Engineer: The target is a Fido domain-containing protein from Verrucomicrobiota: MNEPNWITKEECLAFHSMLIAHFGGSDGMRDEGKLDASLNRPKQQLYYEQATLLQLAATYASGIVKSHPFMDGNKRTGLMTCQLFLESNGYLFEASEEEAALQIIALADCRLSDEQLTQWLEANCSKK

The starting nanobody, numbered sequentially along its chain: EVQLVESGGGLVQAGGSLRLSCVASGIDIYYLIMAWYRQPPGNERDWVATIVGSLTEYADSVKGRFTVSRDNAKNTLYLQMNSLEPEDTATYYCWDLRHKIWGQGTLVTVSS

Here is the predicted structure of the unmutated complex.
Amino acid sequence: MNEPNWITKEECLAFHSMLIAHFGGSDGMRDEGKLDASLNRPKQQLYYEQATLLQLAATYASGIVKSHPFMDGNKRTGLMTCQLFLESNGYLFEASEEEAALQIIALADCRLSDEQLTQWLEANCSKK
Amino acid sequence: EVQLVESGGGLVQAGGSLRLSCVASGIDIYYLIMAWYRQPPGNERDWVATIVGSLTEYADSVKGRFTVSRDNAKNTLYLQMNSLEPEDTATYYCWDLRHKIWGQGTLVTVSS
Repeated sequence: MNEPNWITKEECLAFHSMLIAHFGGSDGMRDEGKLDASLNRPKQQLYYEQATLLQLAATYASGIVKSHPFMDGNKRTGLMTCQLFLESNGYLFEASEEEAALQIIALADCRLSDEQLTQWLEANCSKK
Repeated sequence: EVQLVESGGGLVQAGGSLRLSCVASGIDIYYLIMAWYRQPPGNERDWVATIVGSLTEYADSVKGRFTVSRDNAKNTLYLQMNSLEPEDTATYYCWDLRHKIWGQGTLVTVSS
């Protein structure tokens, strides 16, 4: 089994910077340690829990959205990180931006669990 | 081996249009953060545009005139340049963030 293409910190910071430039808000970091932890958790899940790519993607989103490492743009950055992780690992993301945003809002409000997000990704992403 | 090759440059009159291409080999550009830069004669490289997923951003000097896009089937990044001005004269480079590689560049000359 090949190791997946992880999202790097440099890439995630680039996602955030472009999202702030496009949508507005305060550029900057609130807690860099939480970003580091959020980007490391999927690696720990794969190594220790044998998680699926869809579970890892959900963990990227949940980590960034819930730990709030940035001043603004945490929801959008979490979603983009999740989506691009899946797409870089052979999945096609087939939901609209509006549908995906609703899932991320529910995640942020603790109305959606990581497991429920994973199930939604399974239904809305296809391999190849 | 990862490689980027730009093409589509040439001589064009002010007000004209050109479409630049950047063909990738050894990588899949759909999943990369990629950018266009340009280097005017005797000057430093200036950022032009960046694409991440479906999100694009442009330098103020080209906004509304240039459009970046990509074609996954051809593994190619495009820069559509409209309403060209003499100050757009430069060698244009594509760049990939993950591998930190540049293409060889393609020269665009805009005459008045």

Analyst: Every structure and binding outcome here is computed from models of the complex, not measured.

Engineer: The first step combines Y30L in CDR1 with R98Q in CDR3. Y30 rests against target E87, while R98 forms a salt bridge with target E11 and a hydrogen bond to the W6 backbone. Would this variant improve our hit?

Analyst: No, a large predicted setback. No dependable binding pose emerges. Glutamine lacks the charge for a salt bridge, which may matter, but either edit could be responsible.

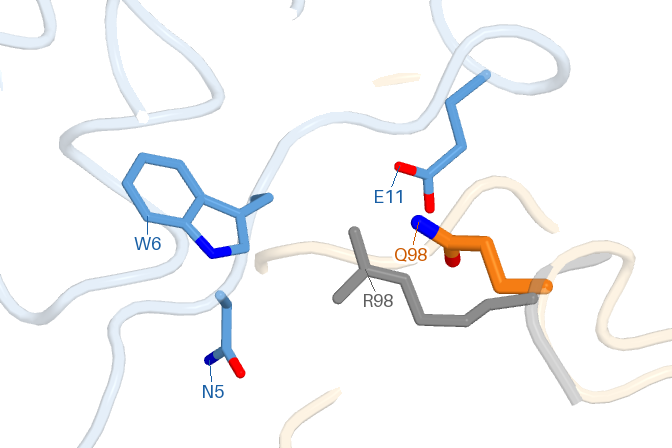
R98Q laid onto the earlier pose, with the old side chain gray, the new one orange and target N5, W6 and E11 blue. Dashes in these pictures mark polar contacts in a single prediction; a bond that most other predictions lack is treated as absent in the text.

Engineer: Is R98T alone, replacing that same partner of target W6 and E11, an upgrade?

Analyst: No, a steep predicted downgrade, again without a convincing pose. Threonine is short and neutral, so it probably cannot replace arginine's reach and charge.

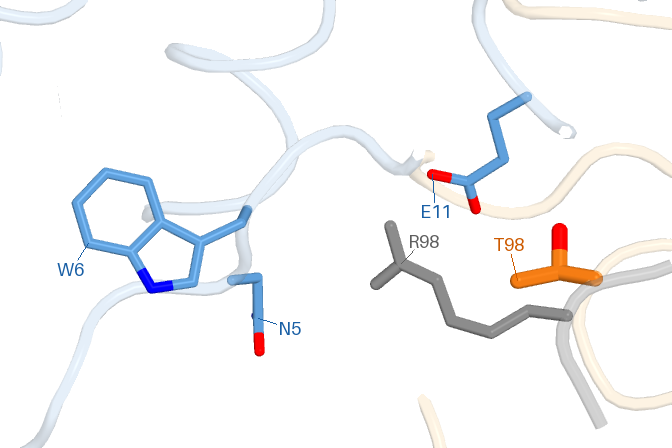
R98T laid onto the earlier pose, beside target N5, W6 and E11.

Engineer: Next are R98K and E57N. E57, in CDR2, lies against target M18 and hydrogen-bonds to H22. Does the pair favour or disfavour binding?

Analyst: It strongly disfavours predicted binding, and the pose is uncertain. Keeping a positive charge at 98 is not enough in this pair. Arginine's branched, hydrogen-bonding tip may be needed, or E57N may do the damage.

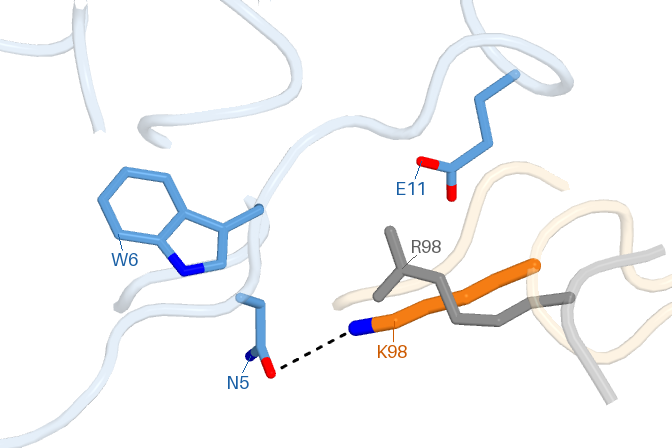
R98K with target N5, W6 and E11.

Engineer: In CDR1, I33 contacts target E11 and F15. With I33V, does the binder become less sticky?

Analyst: No, it is predicted to become stickier, and this is now the current lead. V33 sits against target A14 and F15, suggesting that the smaller hydrophobic side chain fits this helix better. Binder Y31 gains a hydrogen bond to target K128, while Y30 leaves E87 and R98 loses its bond to W6.

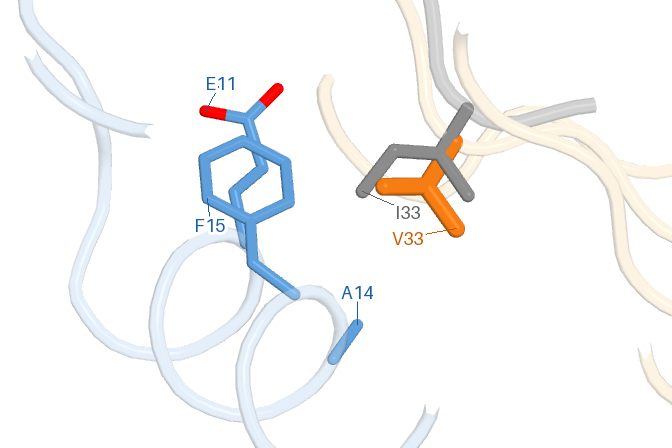
I33V with target E11, A14 and F15.

Engineer: On that lead we have E57H and L97R. Here E57 only grazes target S17, M18 and A21, and L97, in CDR3, lies against target E10 and E11. Would the variant bind less well?

Analyst: Yes, far less well in the prediction, with no reliable pose. Arginine looks like a match for those glutamates, but leucine may be fitting against their nonpolar stems. The effect of E57H cannot be separated out.

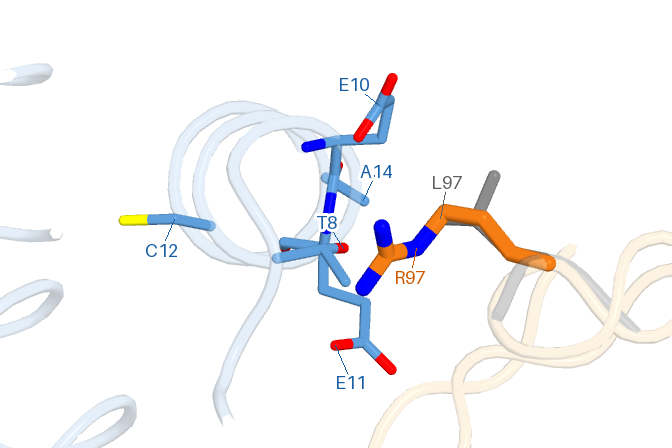
L97R laid onto the earlier pose, near target T8, E10, E11, C12 and A14.

Engineer: Now T56I and H99N. T56, in CDR2, brushes target M18, and H99, in CDR3, has no lasting target contact. Will the target be bound less tightly?

Analyst: No, more tightly, according to the model, so both edits join I33V in the current lead. I56 still only brushes M18, and N99 makes no stable contact. Elsewhere, binder L32 gains packing on target F15 and R98 regains its W6 bond, while Y31 leaves target E87, S88 and K128. The benefit may be indirect, through loop positioning, and neither edit can be credited alone.

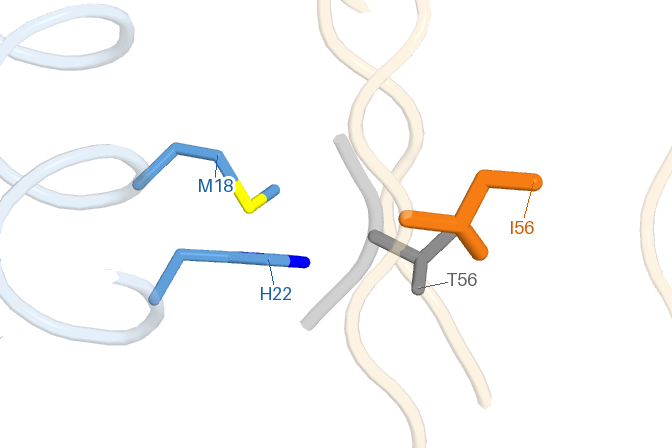
T56I with target M18 and H22.

Engineer: Take E57D with L97V. E57 now rests on target M18 and A21 and hydrogen-bonds to H22, and L97 still meets E10 and E11. Would swapping to this variant improve our hit?

Analyst: No, a major predicted setback. D57 keeps M18 but loses A21 and H22, plausibly because aspartate is shorter. V97 keeps both glutamates, yet binder L32 loses F15 and R98 loses its W6 bond. Either shortening could be the cause.

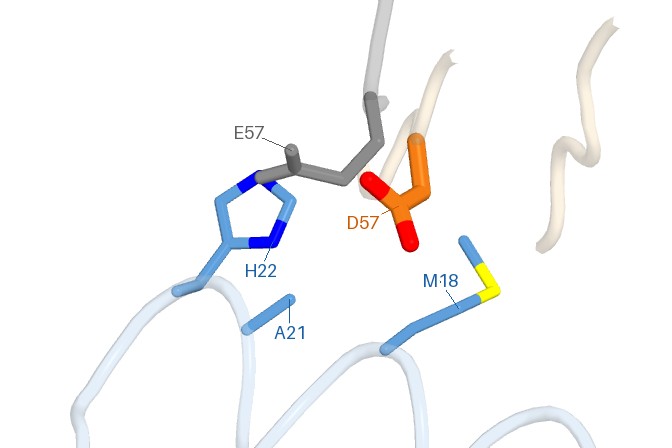
E57D with target M18, A21 and H22.

Engineer: M34, in CDR1, has no sustained contact with the target. Is M34L an upgrade?

Analyst: No, a severe predicted downgrade, with no trustworthy pose. Target contacts don't explain it. This position usually points into the nanobody core, so branched leucine might disturb the support beneath CDR1.

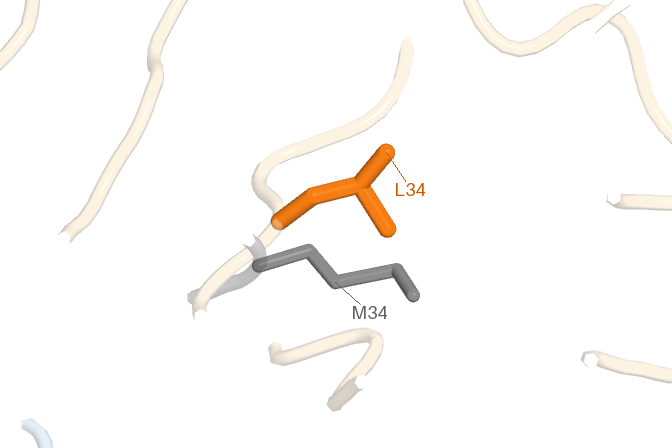
M34L, with no target residue close enough to be drawn.

Engineer: How does L97V by itself, at the contact with target E10 and E11, affect binding?

Analyst: It heavily disfavours binding in the model, enough to account for the earlier result with E57D. V97 still touches both glutamates, but binder L32 loses target F15 and V33 loses A14. New contacts, including binder Y31 on E87 and R98 bonding to S88, don't compensate. Leucine's shape may set how the neighbouring loop sits.

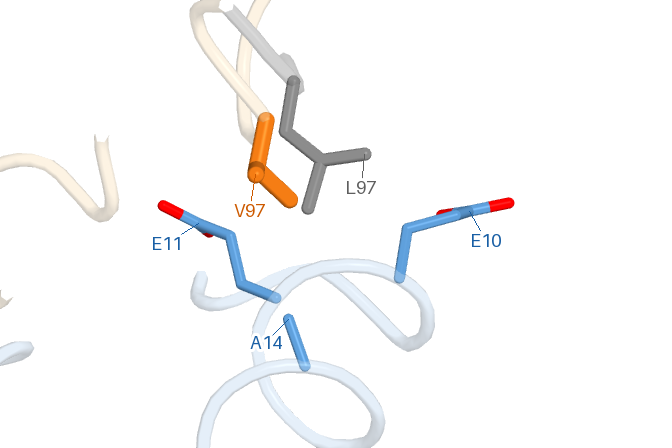
L97V with target E10, E11 and A14.

Engineer: With L97N facing those same target glutamates, does the binder become less sticky?

Analyst: Yes, much less sticky by prediction, and no clear pose forms. Asparagine is near leucine in size but polar, so this spot probably wants a well-fitted nonpolar surface despite the nearby charges.

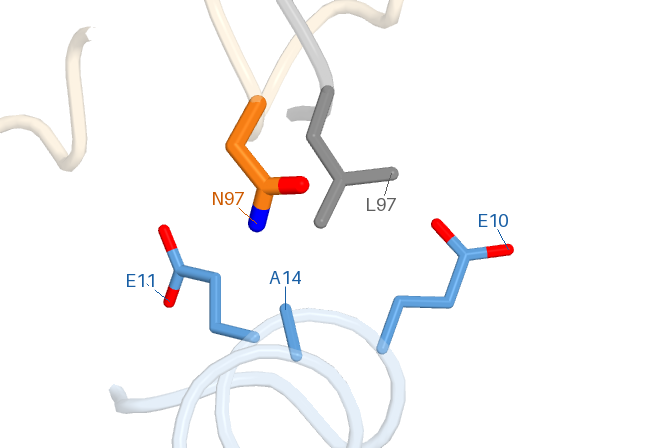
L97N with target E10, E11 and A14.

Engineer: In CDR2, G53 lightly touches target L84, and S54 lightly touches target E97. Would G53L with S54K bind less well than the current lead?

Analyst: Yes, it is expected to bind less well. L53 reaches target Q83 and L84, but K54 finds no steady partner, not even the acidic E97. Binder L32 loses F15, V33 loses A14 and R98 loses its W6 bond. The added bulk may shift the binder, though the pair doesn't reveal which edit matters.

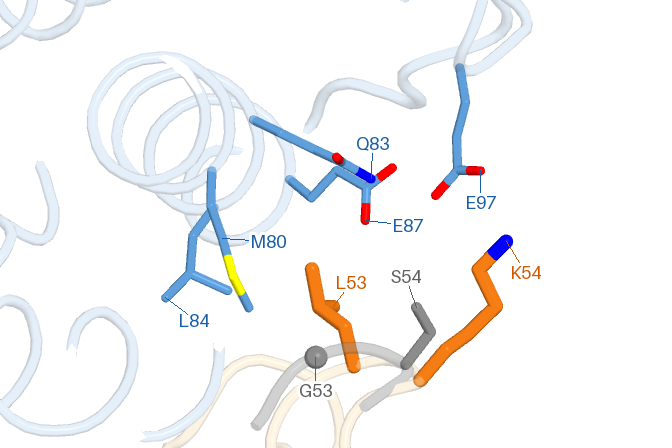
G53L and S54K with target M80, Q83, L84, E87 and E97.

Engineer: This step pairs L32H with L97V. L32, in CDR1, nestles against target E11, F15 and L84, and L97 against E10 and E11. Will the target be bound less tightly?

Analyst: Yes, far less tightly in the model. V97 retains its partners, but H32 merely skims E11, giving up the hydrophobic F15 and L84. That suggests histidine suits the patch poorly, although L97V already causes a large drop alone.

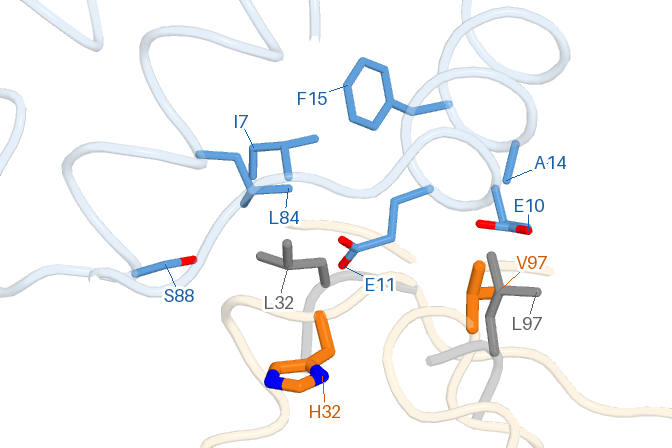
L97V and L32H with target I7, E10, E11, A14, F15, L84 and S88.

Engineer: Now L97V, at the glutamate contact, comes with I29V. I29 is a CDR1 residue with no regular target contact. Would this improve our hit?

Analyst: No, another large predicted setback. V29 also stays off the target, V97 holds only E11, and binder L32 again loses F15, though V52 gains target M80. I29V does not rescue L97V, and its own effect is unknown.

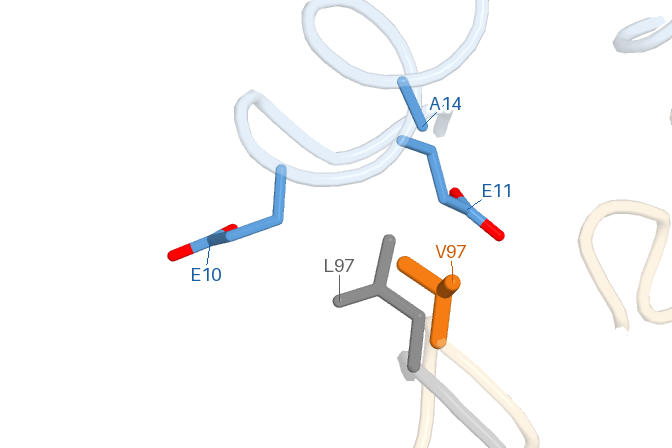
L97V with target E10, E11 and A14.

Engineer: Is G53L alone, where glycine just grazes target L84, an upgrade?

Analyst: No, a predicted downgrade, so the earlier loss did not require S54K. L53 packs against target Q83 and L84, and binder Y31 picks up E87, S88 and K128, but the L32 contact with F15 and the R98 bond to W6 disappear. Glycine may allow a close approach or a backbone turn that a side chain hinders.

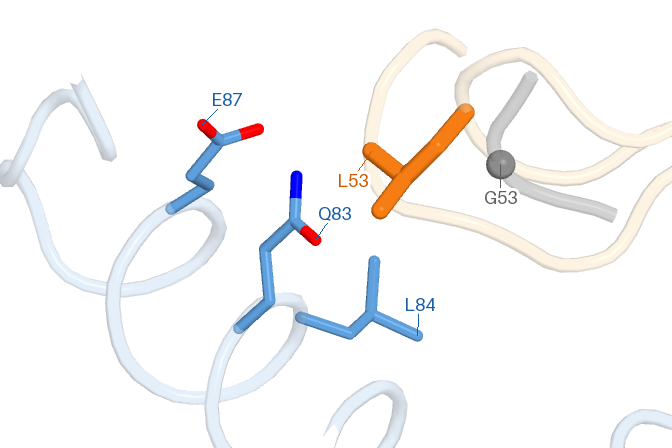
G53L with target Q83, L84 and E87.

Engineer: Consider M34L with E57D. M34 stays off the target, while E57 engages target M18, A21 and H22. Do they favour or disfavour binding?

Analyst: They sharply disfavour predicted binding and leave the pose unresolved. M34L did that by itself, so we learn little about aspartate at 57.

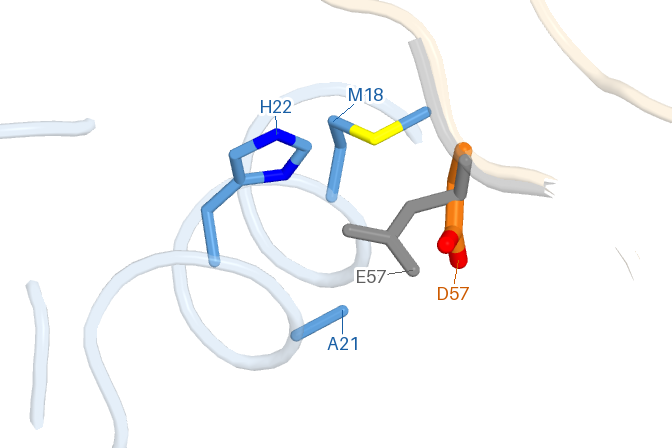
E57D laid onto the earlier pose, near target M18, A21 and H22.

Engineer: L55, in CDR2, sits among target M18, L19, H22 and M80. With L55R, does the binder become less sticky?

Analyst: Yes, the predicted stickiness falls a long way, and no credible pose remains. This pocket is largely hydrophobic, and burying arginine's charge there is likely costly.

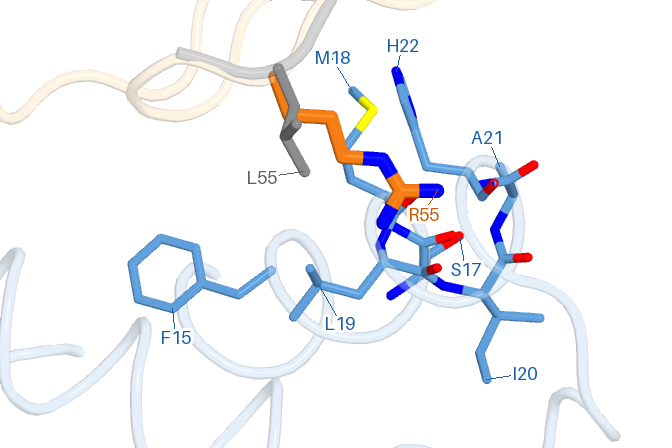
L55R laid onto the earlier pose, near target F15, S17, M18, L19, I20, A21 and H22.

Engineer: Back at the glycine that brushes target L84, would G53E bind less well?

Analyst: Yes, much less well by prediction, with no settled pose. Like leucine, glutamate fills a spot that seems to suit glycine. Its negative charge near target E87 and E97 may explain the larger penalty.

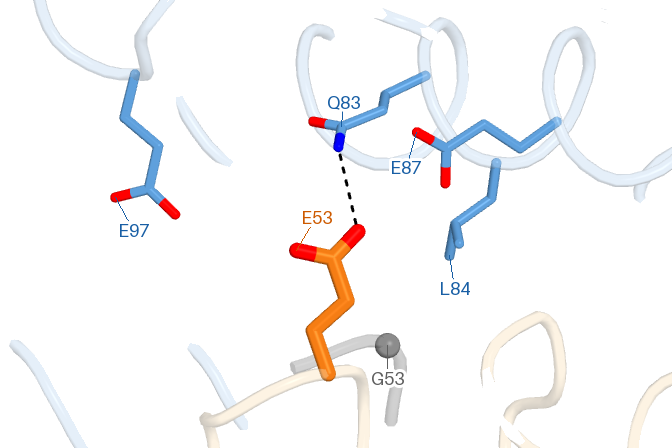
G53E with target Q83, L84, E87 and E97.

Engineer: L97F puts an aromatic ring where leucine meets target E10 and E11. Will the target be bound less tightly?

Analyst: Yes, far less tightly, as modelled. F97 keeps both glutamates and adds target A14, but binder V33 loses A14, L32 loses F15 and L55 loses M80. The ring may wedge the surfaces apart. Smaller, larger and polar replacements all fare poorly, which suggests a specific fit for leucine.

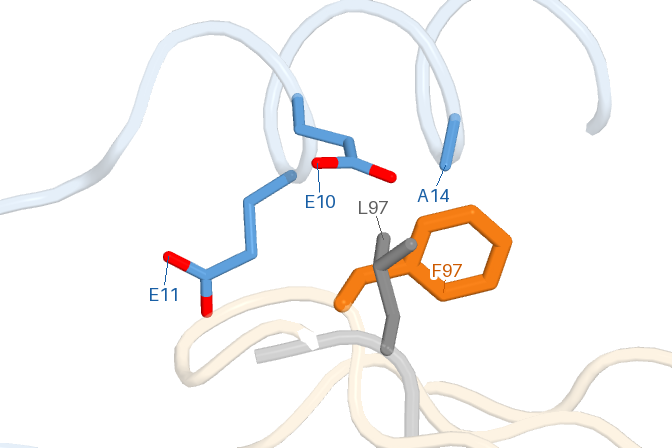
L97F with target E10, E11 and A14.

Engineer: Which design comes out best overall?

Analyst: The one carrying I33V, T56I and H99N. It is predicted to bind far better than the start, with moderate confidence in its interface.

Its sequence is: EVQLVESGGGLVQAGGSLRLSCVASGIDIYYLVMAWYRQPPGNERDWVATIVGSLIEYADSVKGRFTVSRDNAKNTLYLQMNSLEPEDTATYYCWDLRNKIWGQGTLVTVSS

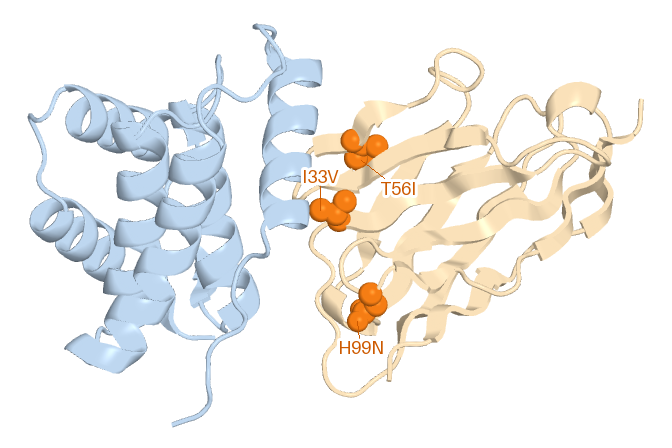
The whole final complex, with the target pale blue, the binder pale orange and the side chains changed from the start as orange spheres.

Engineer: What does this target want from a binder?

Analyst: The predictions favour closely fitted hydrophobic side chains along its helices. Binder L32, V33 and V52 gather around target F15, T50 and V52 cover M18, and L55 fills the pocket of M18, L19, H22 and M80. Valine is preferred to isoleucine at 33, and I56 with N99 helps as a pair.

At the acidic end, they favour binder L97 against target E10 and E11, with R98 forming a salt bridge to E11 and K100 to E10. E57 supplies a hydrogen bond to target H22, although it was never changed alone.

They favour keeping binder G53 and M34 despite little or no target contact. They argue against charge at 55, against resizing leucine 97 or making it polar, and against trading away arginine 98. Extra contacts near target L84, E87 and S88 brought no predicted gain when they came at the expense of L32 packing on F15.